# A nanobody on the helices of the exodeoxyribonuclease 7 small subunit

The starting design was a nanobody (VHH) that lay sideways against the helices of its target, the exodeoxyribonuclease 7 small subunit, using its framework as well as its CDRs. Nothing was measured in a lab: the structures were predicted, and each effect was judged by how a model rated the interface.

Target sequence: MSQEPPARPDPATLSYEQARAELVDVVQRLEQGAATLEDSLALWERGEALAARCQEWLDGARDRLARVSPASGGATEAPAPAERDR

Starting design: EVQLVESGGGQVETGGSLRLSCQASGSIDINFTIAWFRQRPGKEREFVATIYGSTGYRTYGSSVKGRFTISRDNAKSTVYLQMNSLKPEDTAVYYCYATKFIERSWGQGTQVTVSS

Modelled complex:
């Protein structure tokens, strides 16, 4: 008897914070080792979608910042926030 | 169609190193996602490492983290697995796997044997 799986939102609909948080959880579970190959594949595939969603948010934010501040001809006006080592 | 070819397996002593390669051929874009899985004797295939195609984000199974490093050369459509500090428990057939396509795309596997 198969149970209806819990409704998980499509990663394409998540905010950055939601996608980032779930990506961390998915990666942790994948690293620990899933009980079956099928579980590992599912975790891995969802991790791919979540990572892509995080990147879409970051790319969109960069594009919006570039439109608000078109000061230079080069792509230097919307620097990524300093995250590591800063 | 996509074909995945693993290479670089072999026999090595405990503490040794090997580098595996997974070359993808066929219709594949430069941001493909590849994972390494392995099948130890008598066990089901288990996750080893991946590098996500869209972001380059890397993750590793806990039993290999710190010893294995995954990398990618998009120009050659190749993903590498550098395996250091090998242990007898790492003896397995190593497979690469891609998610870019609907059908499951596994390579034929490459044998790694770590002698004590």
């Amino acid at each position: 008897m198969s149970q209806e799986p819990p409704a998980r939102p499509d990663p394409a609909t998540l905010s950055y914070e939601q996608a980032r948080a779930e990506l961390v959880d998915v990666v942790q579970r994948l690293e620990q080792g899933a009980a079956t190959l099928e579980d590992s594949l599912a975790l891995w595939e969802r991790g791919e979608a979540l990572a892509a969603r995080c990147q879409e948010w970051l790319d969109g934010a960069r594009d919006r910042l570039a439109r608000v501040s078109p000061a230079s001809g080069g792509a230097t006006e919307a620097p990524a926030p300093a995250e590591r080592d800063r | 169609e996509v074909q995945l070819v693993e290479s670089g397996g072999g026999q090595v002593e405990t503490g040794g190193s090997l580098r595996l390669s997974c070359q993808a051929s066929g219709s594949i874009d430069i941001n493909f996602t590849i994972a390494w899985f392995r099948q130890r004797p008598g066990k089901e295939r288990e996750f080893v490492a991946t590098i996500y195609g869209s972001t380059g984000y890397r993750t590793y199974g806990s039993s290999v983290k710190g010893r294995f490093t995954i990398s990618r050369d998009n120009a050659k459509s190749t993903v590498y697995l550098q395996m250091n500090s090998l242990k007898p428990e790492d003896t397995a057939v190593y497979y690469c796997y891609a998610t870019k396509f609907i059908e499951r795309s596994w390579g034929q596997g490459t044998q790694v044997t770590v002698s004590s």

Residues are numbered sequentially along each chain, not by an antibody scheme. Target Trp44 sat in the middle of the interface, surrounded by binder Thr33, Ala35, Thr50, Tyr52, Tyr97 and Thr99. To one side, the binder's framework residues Phe37 and Trp106 covered target Leu37 and Leu41. To the other, CDR2 reached along the helix to target Ala51, Ala52 and Gln55. Binder Thr59, Ser62 and Lys65 made polar contacts with target Glu31. Each trial mutated the best design so far, the incumbent, and was compared with it.

## Around target Trp44 and along its helix

Trial 1, Y52T, gave a poorer predicted binder. In CDR2, Tyr52 had lain across target Trp44, Gly47 and Glu48 and hydrogen-bonded to the Trp44 backbone. A glycine leaves a shallow patch on a helix that a flat ring can cover, and threonine was probably too short to do that. The variant could not be placed reliably, so this reading rests on the old contacts.

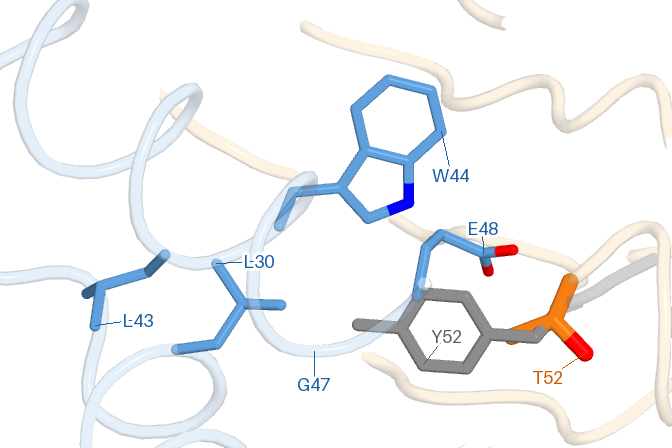
Y52T, with the old side chain in gray, the new one in orange, and target residues including Trp44, Gly47 and Glu48 in blue. These views use one predicted model apiece and draw its polar contacts as dashes; the discussion ignores those that don't recur across predictions.

In trial 2, A35G+S54R ranked about level with the incumbent and was not kept. Binder Ala35 had rested against target Trp44, which glycine only grazed. Binder Phe37 and Phe47 picked up contact with that tryptophan, while Tyr52 stopped packing against it. In CDR2, Arg54 exchanged the serine's contact with target Ala52 for one with Gln55 and a salt bridge to Asp59. The two mutations may each have mattered little, or their effects may have cancelled.

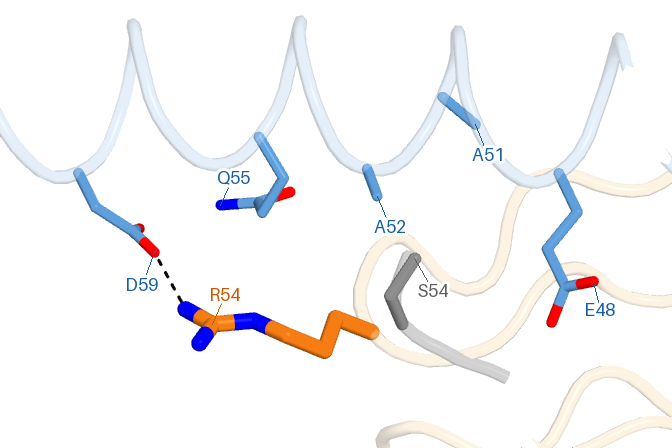
S54R beside target Ala52, Gln55 and Asp59.

A35L, in trial 3, ranked far worse. The methyl group of binder Ala35 already reached target Trp44, and with leucine there the model found no dependable arrangement of the two chains. Leucine usually suits an aromatic neighbour, so the likely trouble was lack of room.

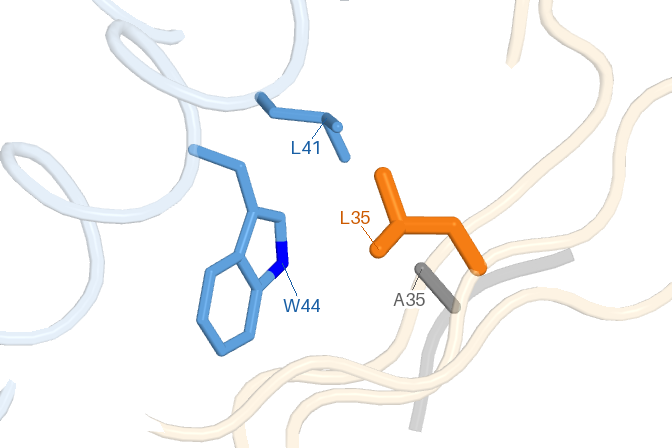
A35L with target Leu41 and Trp44.

Trial 4 introduced T33D, which was expected to hurt. In CDR1, Thr33 had touched target Trp44 and Glu48 and formed a hydrogen bond with the glutamate. The variant's placement was uncertain, but in the original pose aspartate would bring one carboxylate close to another, plausibly turning a favorable contact into repulsion.

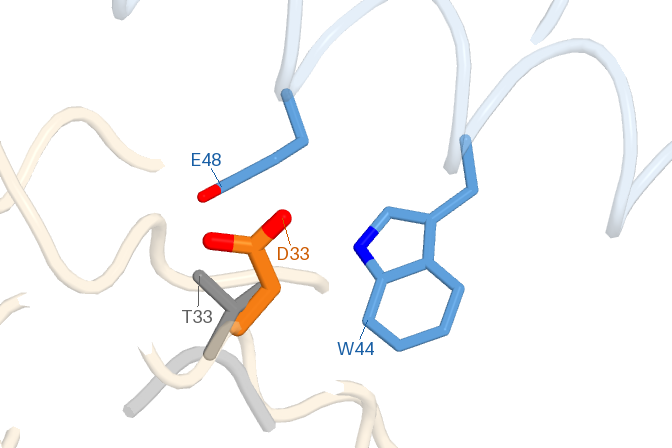
T33D laid onto the earlier design's pose, with target Trp44 and Glu48.

With T50F, trial 5 produced a far poorer predicted binder. Thr50 of CDR2 had offered target Trp44 both a surface to rest on and a hydrogen bond. Phenylalanine has no hydroxyl and needs much more space. Either difference could have been responsible, and there was no trustworthy model of the complex to separate them.

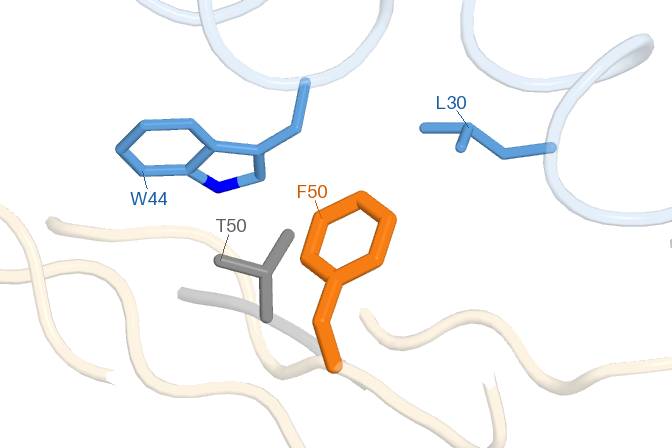
T50F with target Leu30 and Trp44.

Trial 6, A35V, ranked worse. How valine would sit in place of the binder's alanine against target Trp44 remained unresolved. Still, the penalty followed size, plain for valine and large for leucine, which suggests that the tryptophan left space for little more than a methyl group.

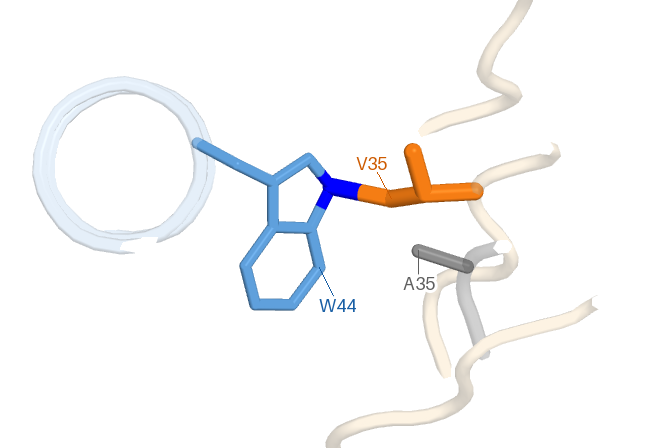
A35V next to target Trp44.

## CDR2 and the neighbouring base of CDR3

Y57G made no real difference to the ranking in trial 7, and the tyrosine stayed. Binder Tyr57 had only brushed target Val27, and glycine made no consistent contact. The hydrogen bond from binder Thr59 to target Glu31 also disappeared. Apparently neither the ring nor that bond contributed much in this design.

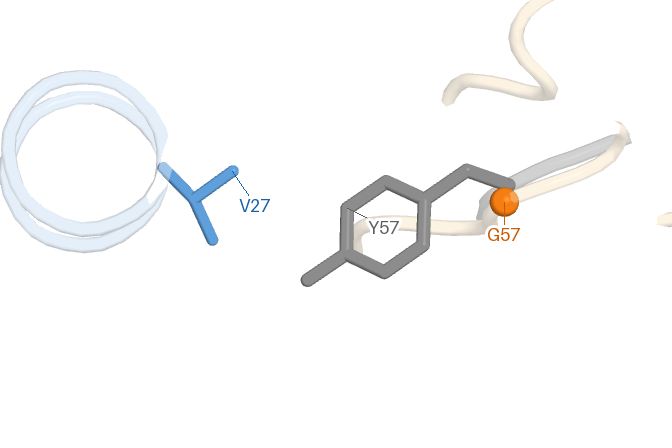
Y57G near target Val27.

Trial 8 combined I34V+Y97E and was expected to hurt badly. Ile34 of CDR1 had been marginal to the contact with target Trp44, whereas Tyr97 of CDR3 had pressed against both Leu41 and Trp44 of the target. Replacing a ring with a carboxylate on that hydrophobic surface is the likelier cause, since burying a charge is costly. However, the mutations were not tried separately, and the variant had no reliable pose.

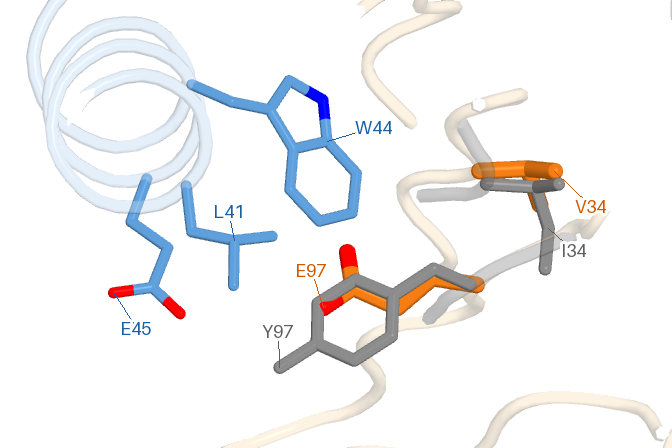
I34V+Y97E laid onto the earlier design's pose, with target Leu41, Trp44 and Glu45.

In trial 9, S54M left the ranking essentially unchanged, so the starting design remained the incumbent. Binder Ser54 had rested on target Ala52, while methionine merely skimmed Gln55. Elsewhere, binder Trp106 lost contact with target Leu37. The longer hydrophobic side chain seems to have found no pocket to fill.

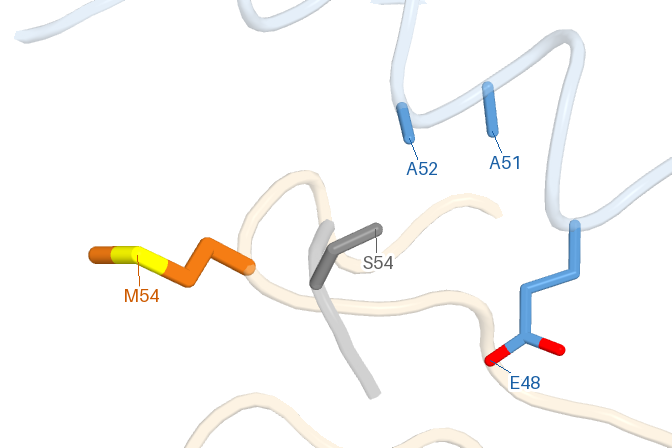
S54M with target Glu48, Ala51 and Ala52.

Trial 10, T55L, gave a better predicted binder, which became the incumbent. At this CDR2 position, leucine met the same target residues as threonine had, Ala51 and Gln55. With the partners unchanged, the gain may have come from fit: a larger nonpolar side chain can cover the alanine methyl and the glutamine's methylene groups without burying a hydroxyl.

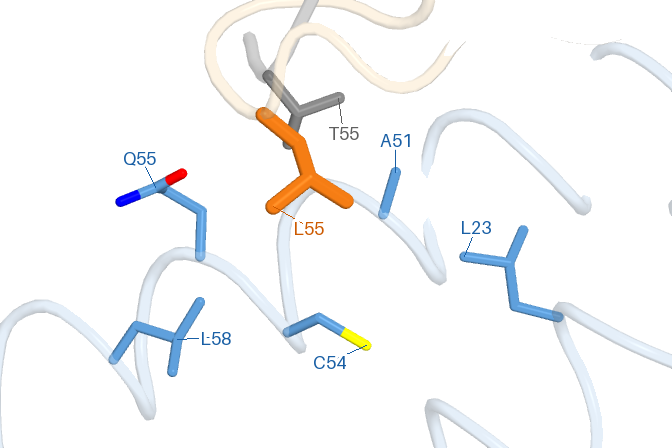
T55L among target Leu23, Ala51, Cys54, Gln55 and Leu58.

## The rim at target Glu48

T33S ranked far better in trial 11 and was carried forward alongside T55L. Binder Ser33 still touched target Trp44 and Glu48, although in this model it lacked the threonine's hydrogen bond to Glu48. Binder Thr99 now bonded to that glutamate, and binder Phe37 gained contact with target Ser40. Removing a methyl group may have let the surfaces settle closer together, but these modest changes do not fully explain so large a gain.

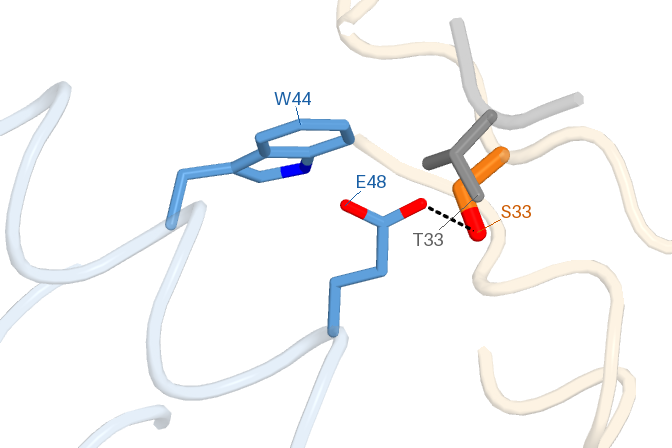
T33S with target Trp44 and Glu48.

Trial 12 made Y52K, a far poorer predicted binder than the new incumbent. By then binder Tyr52 spanned target Leu23, Trp44, Gly47, Glu48 and Ala51, still bonding to the Trp44 backbone. Lysine replaced all of that with a salt bridge to Glu48. Binder Ser33 also lost its packing with target Glu48, and binder Tyr57 with target Val27, while binder Thr59 touched target Glu31 without its hydrogen bond. Taken with Y52T, this suggests that the site needed the broad ring, and that a charge pair could not compensate for its loss.

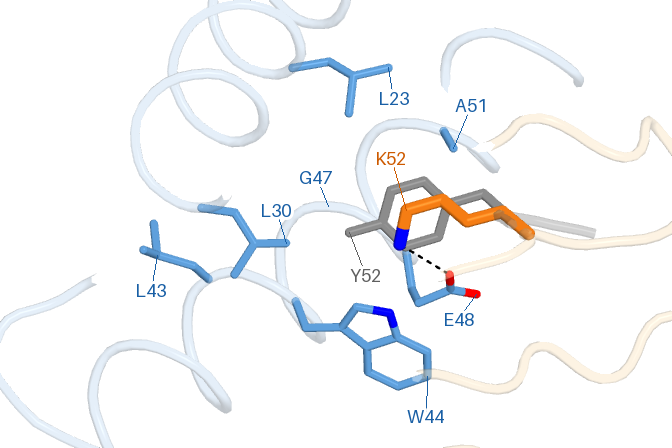
Y52K with target residues including Leu23, Trp44, Gly47, Glu48 and Ala51.

The pair S33H+A98L, in trial 13, ranked far worse. Binder His33 kept contact with target Trp44 and Glu48 and even hydrogen-bonded to the latter, while position 98 in CDR3 hardly reached Trp44 before or after. Binder Glu44 gained contact with target Thr36, but the binder lost the Tyr52 bond to the target's Trp44 backbone, the Phe37 contact with target Ser40, and a salt bridge from Arg104 to target Glu38. The bulky histidine may have shifted the interface, or the leucine may have disturbed the base of CDR3; the trial could not distinguish them.

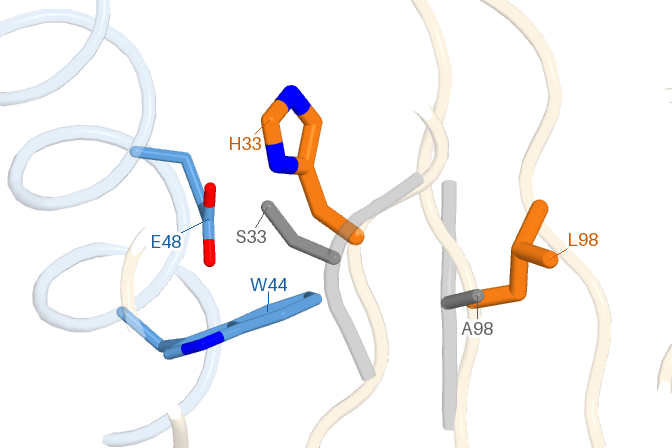
S33H+A98L with target Trp44 and Glu48.

In trial 14, T99G was expected to hurt. Thr99 of CDR3 had lain against target Trp44 and Glu45 and hydrogen-bonded to Glu48, whereas glycine made only glancing contact with Trp44 and Glu48. Threonine probably suited this boundary because it offers both a methyl for the ring and a hydroxyl for the acid.

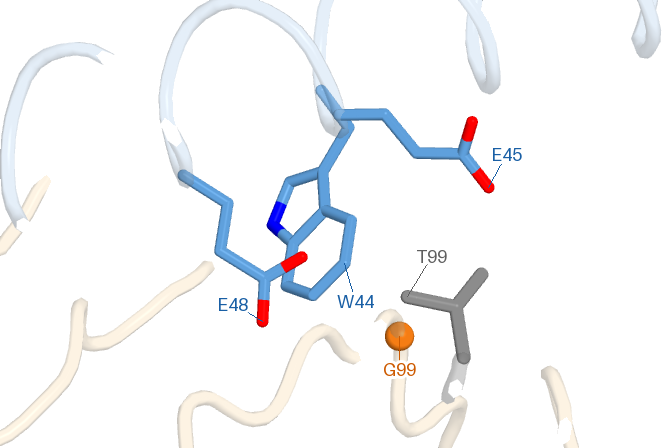
T99G with target Trp44, Glu45 and Glu48.

## The tips of CDR3 and CDR2

K100R, in trial 15, ranked much the same as the incumbent and was not adopted. Neither lysine nor arginine at this CDR3 position held a lasting contact with the target. An exchange that preserved the charge outside the interface presumably had little to alter.

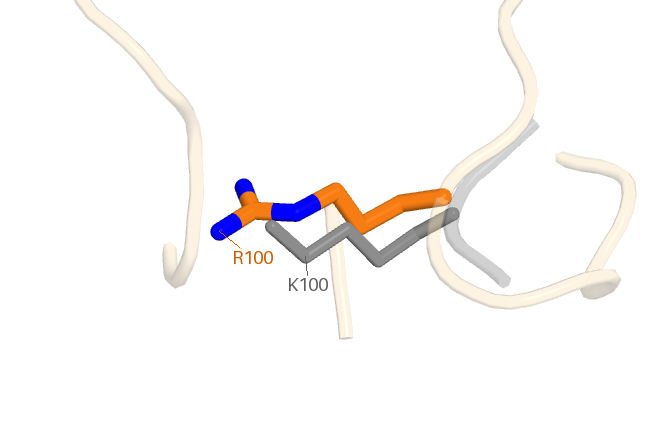
K100R on the binder, with no target residue close enough to be drawn.

Trial 16, S54A+F101G, was expected to help, and both mutations were kept. In the incumbent, binder Ser54 had scarcely reached target Gln55, but alanine nestled against Ala51, Ala52 and Gln55. Position 101 in CDR3 had no persistent target contact as either phenylalanine or glycine. A small nonpolar group fitting an alanine-rich patch is an attractive explanation, although an indirect effect of glycine on the CDR3 loop cannot be excluded.

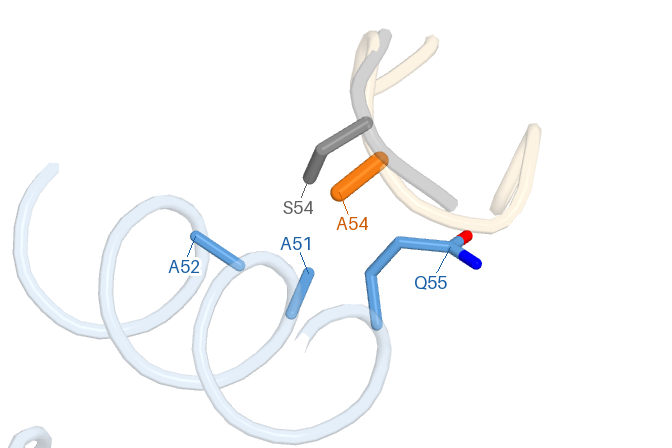
S54A with target Ala51, Ala52 and Gln55.

## The whole interface

The best design came from trial 16 and carried T33S+S54A+T55L+F101G. It was a far better predicted binder than the start, with a confidently modelled interface in which binder Ser33 and Thr99 both hydrogen-bonded to target Glu48.

Final design: EVQLVESGGGQVETGGSLRLSCQASGSIDINFSIAWFRQRPGKEREFVATIYGALGYRTYGSSVKGRFTISRDNAKSTVYLQMNSLKPEDTAVYYCYATKGIERSWGQGTQVTVSS

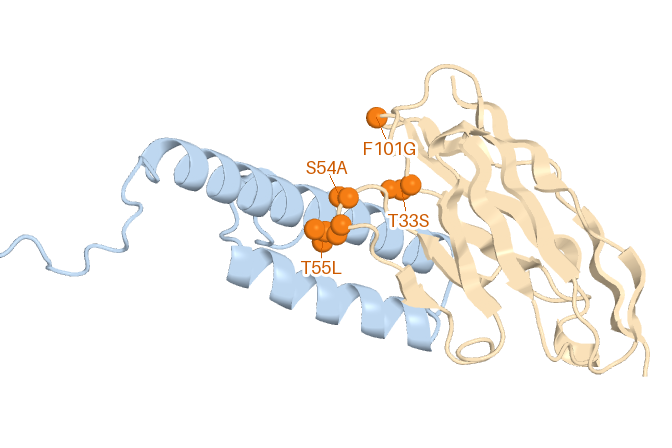
The final complex, with the target in pale blue, the binder in pale orange, and the side chains that differ from the start as orange spheres.

The predictions favor a binder that encloses target Trp44 without crowding it. That means a very small side chain at binder position 35, a compact hydrogen-bonding one such as threonine at 50, and tyrosine at 52 and probably at 97. Facing target Glu48, they favor small hydroxyl-bearing residues, serine at binder position 33 and threonine at 99. Near target Ala51 and Gln55, they favor leucine at binder position 55 and possibly alanine at 54. Binder positions 57, 100 and 101 appeared more tolerant. The framework contacts with target Leu37, Leu41 and Glu31 were present in both the starting and final designs, but were never tested directly.

The changes to avoid are added bulk at binder positions 35 and 50, an acid facing target Glu48, loss of the Tyr52 ring or the Thr99 side chain, and probably a charge against target Leu41 and Trp44. On this surface, the predictions favor a close fit over an added salt bridge.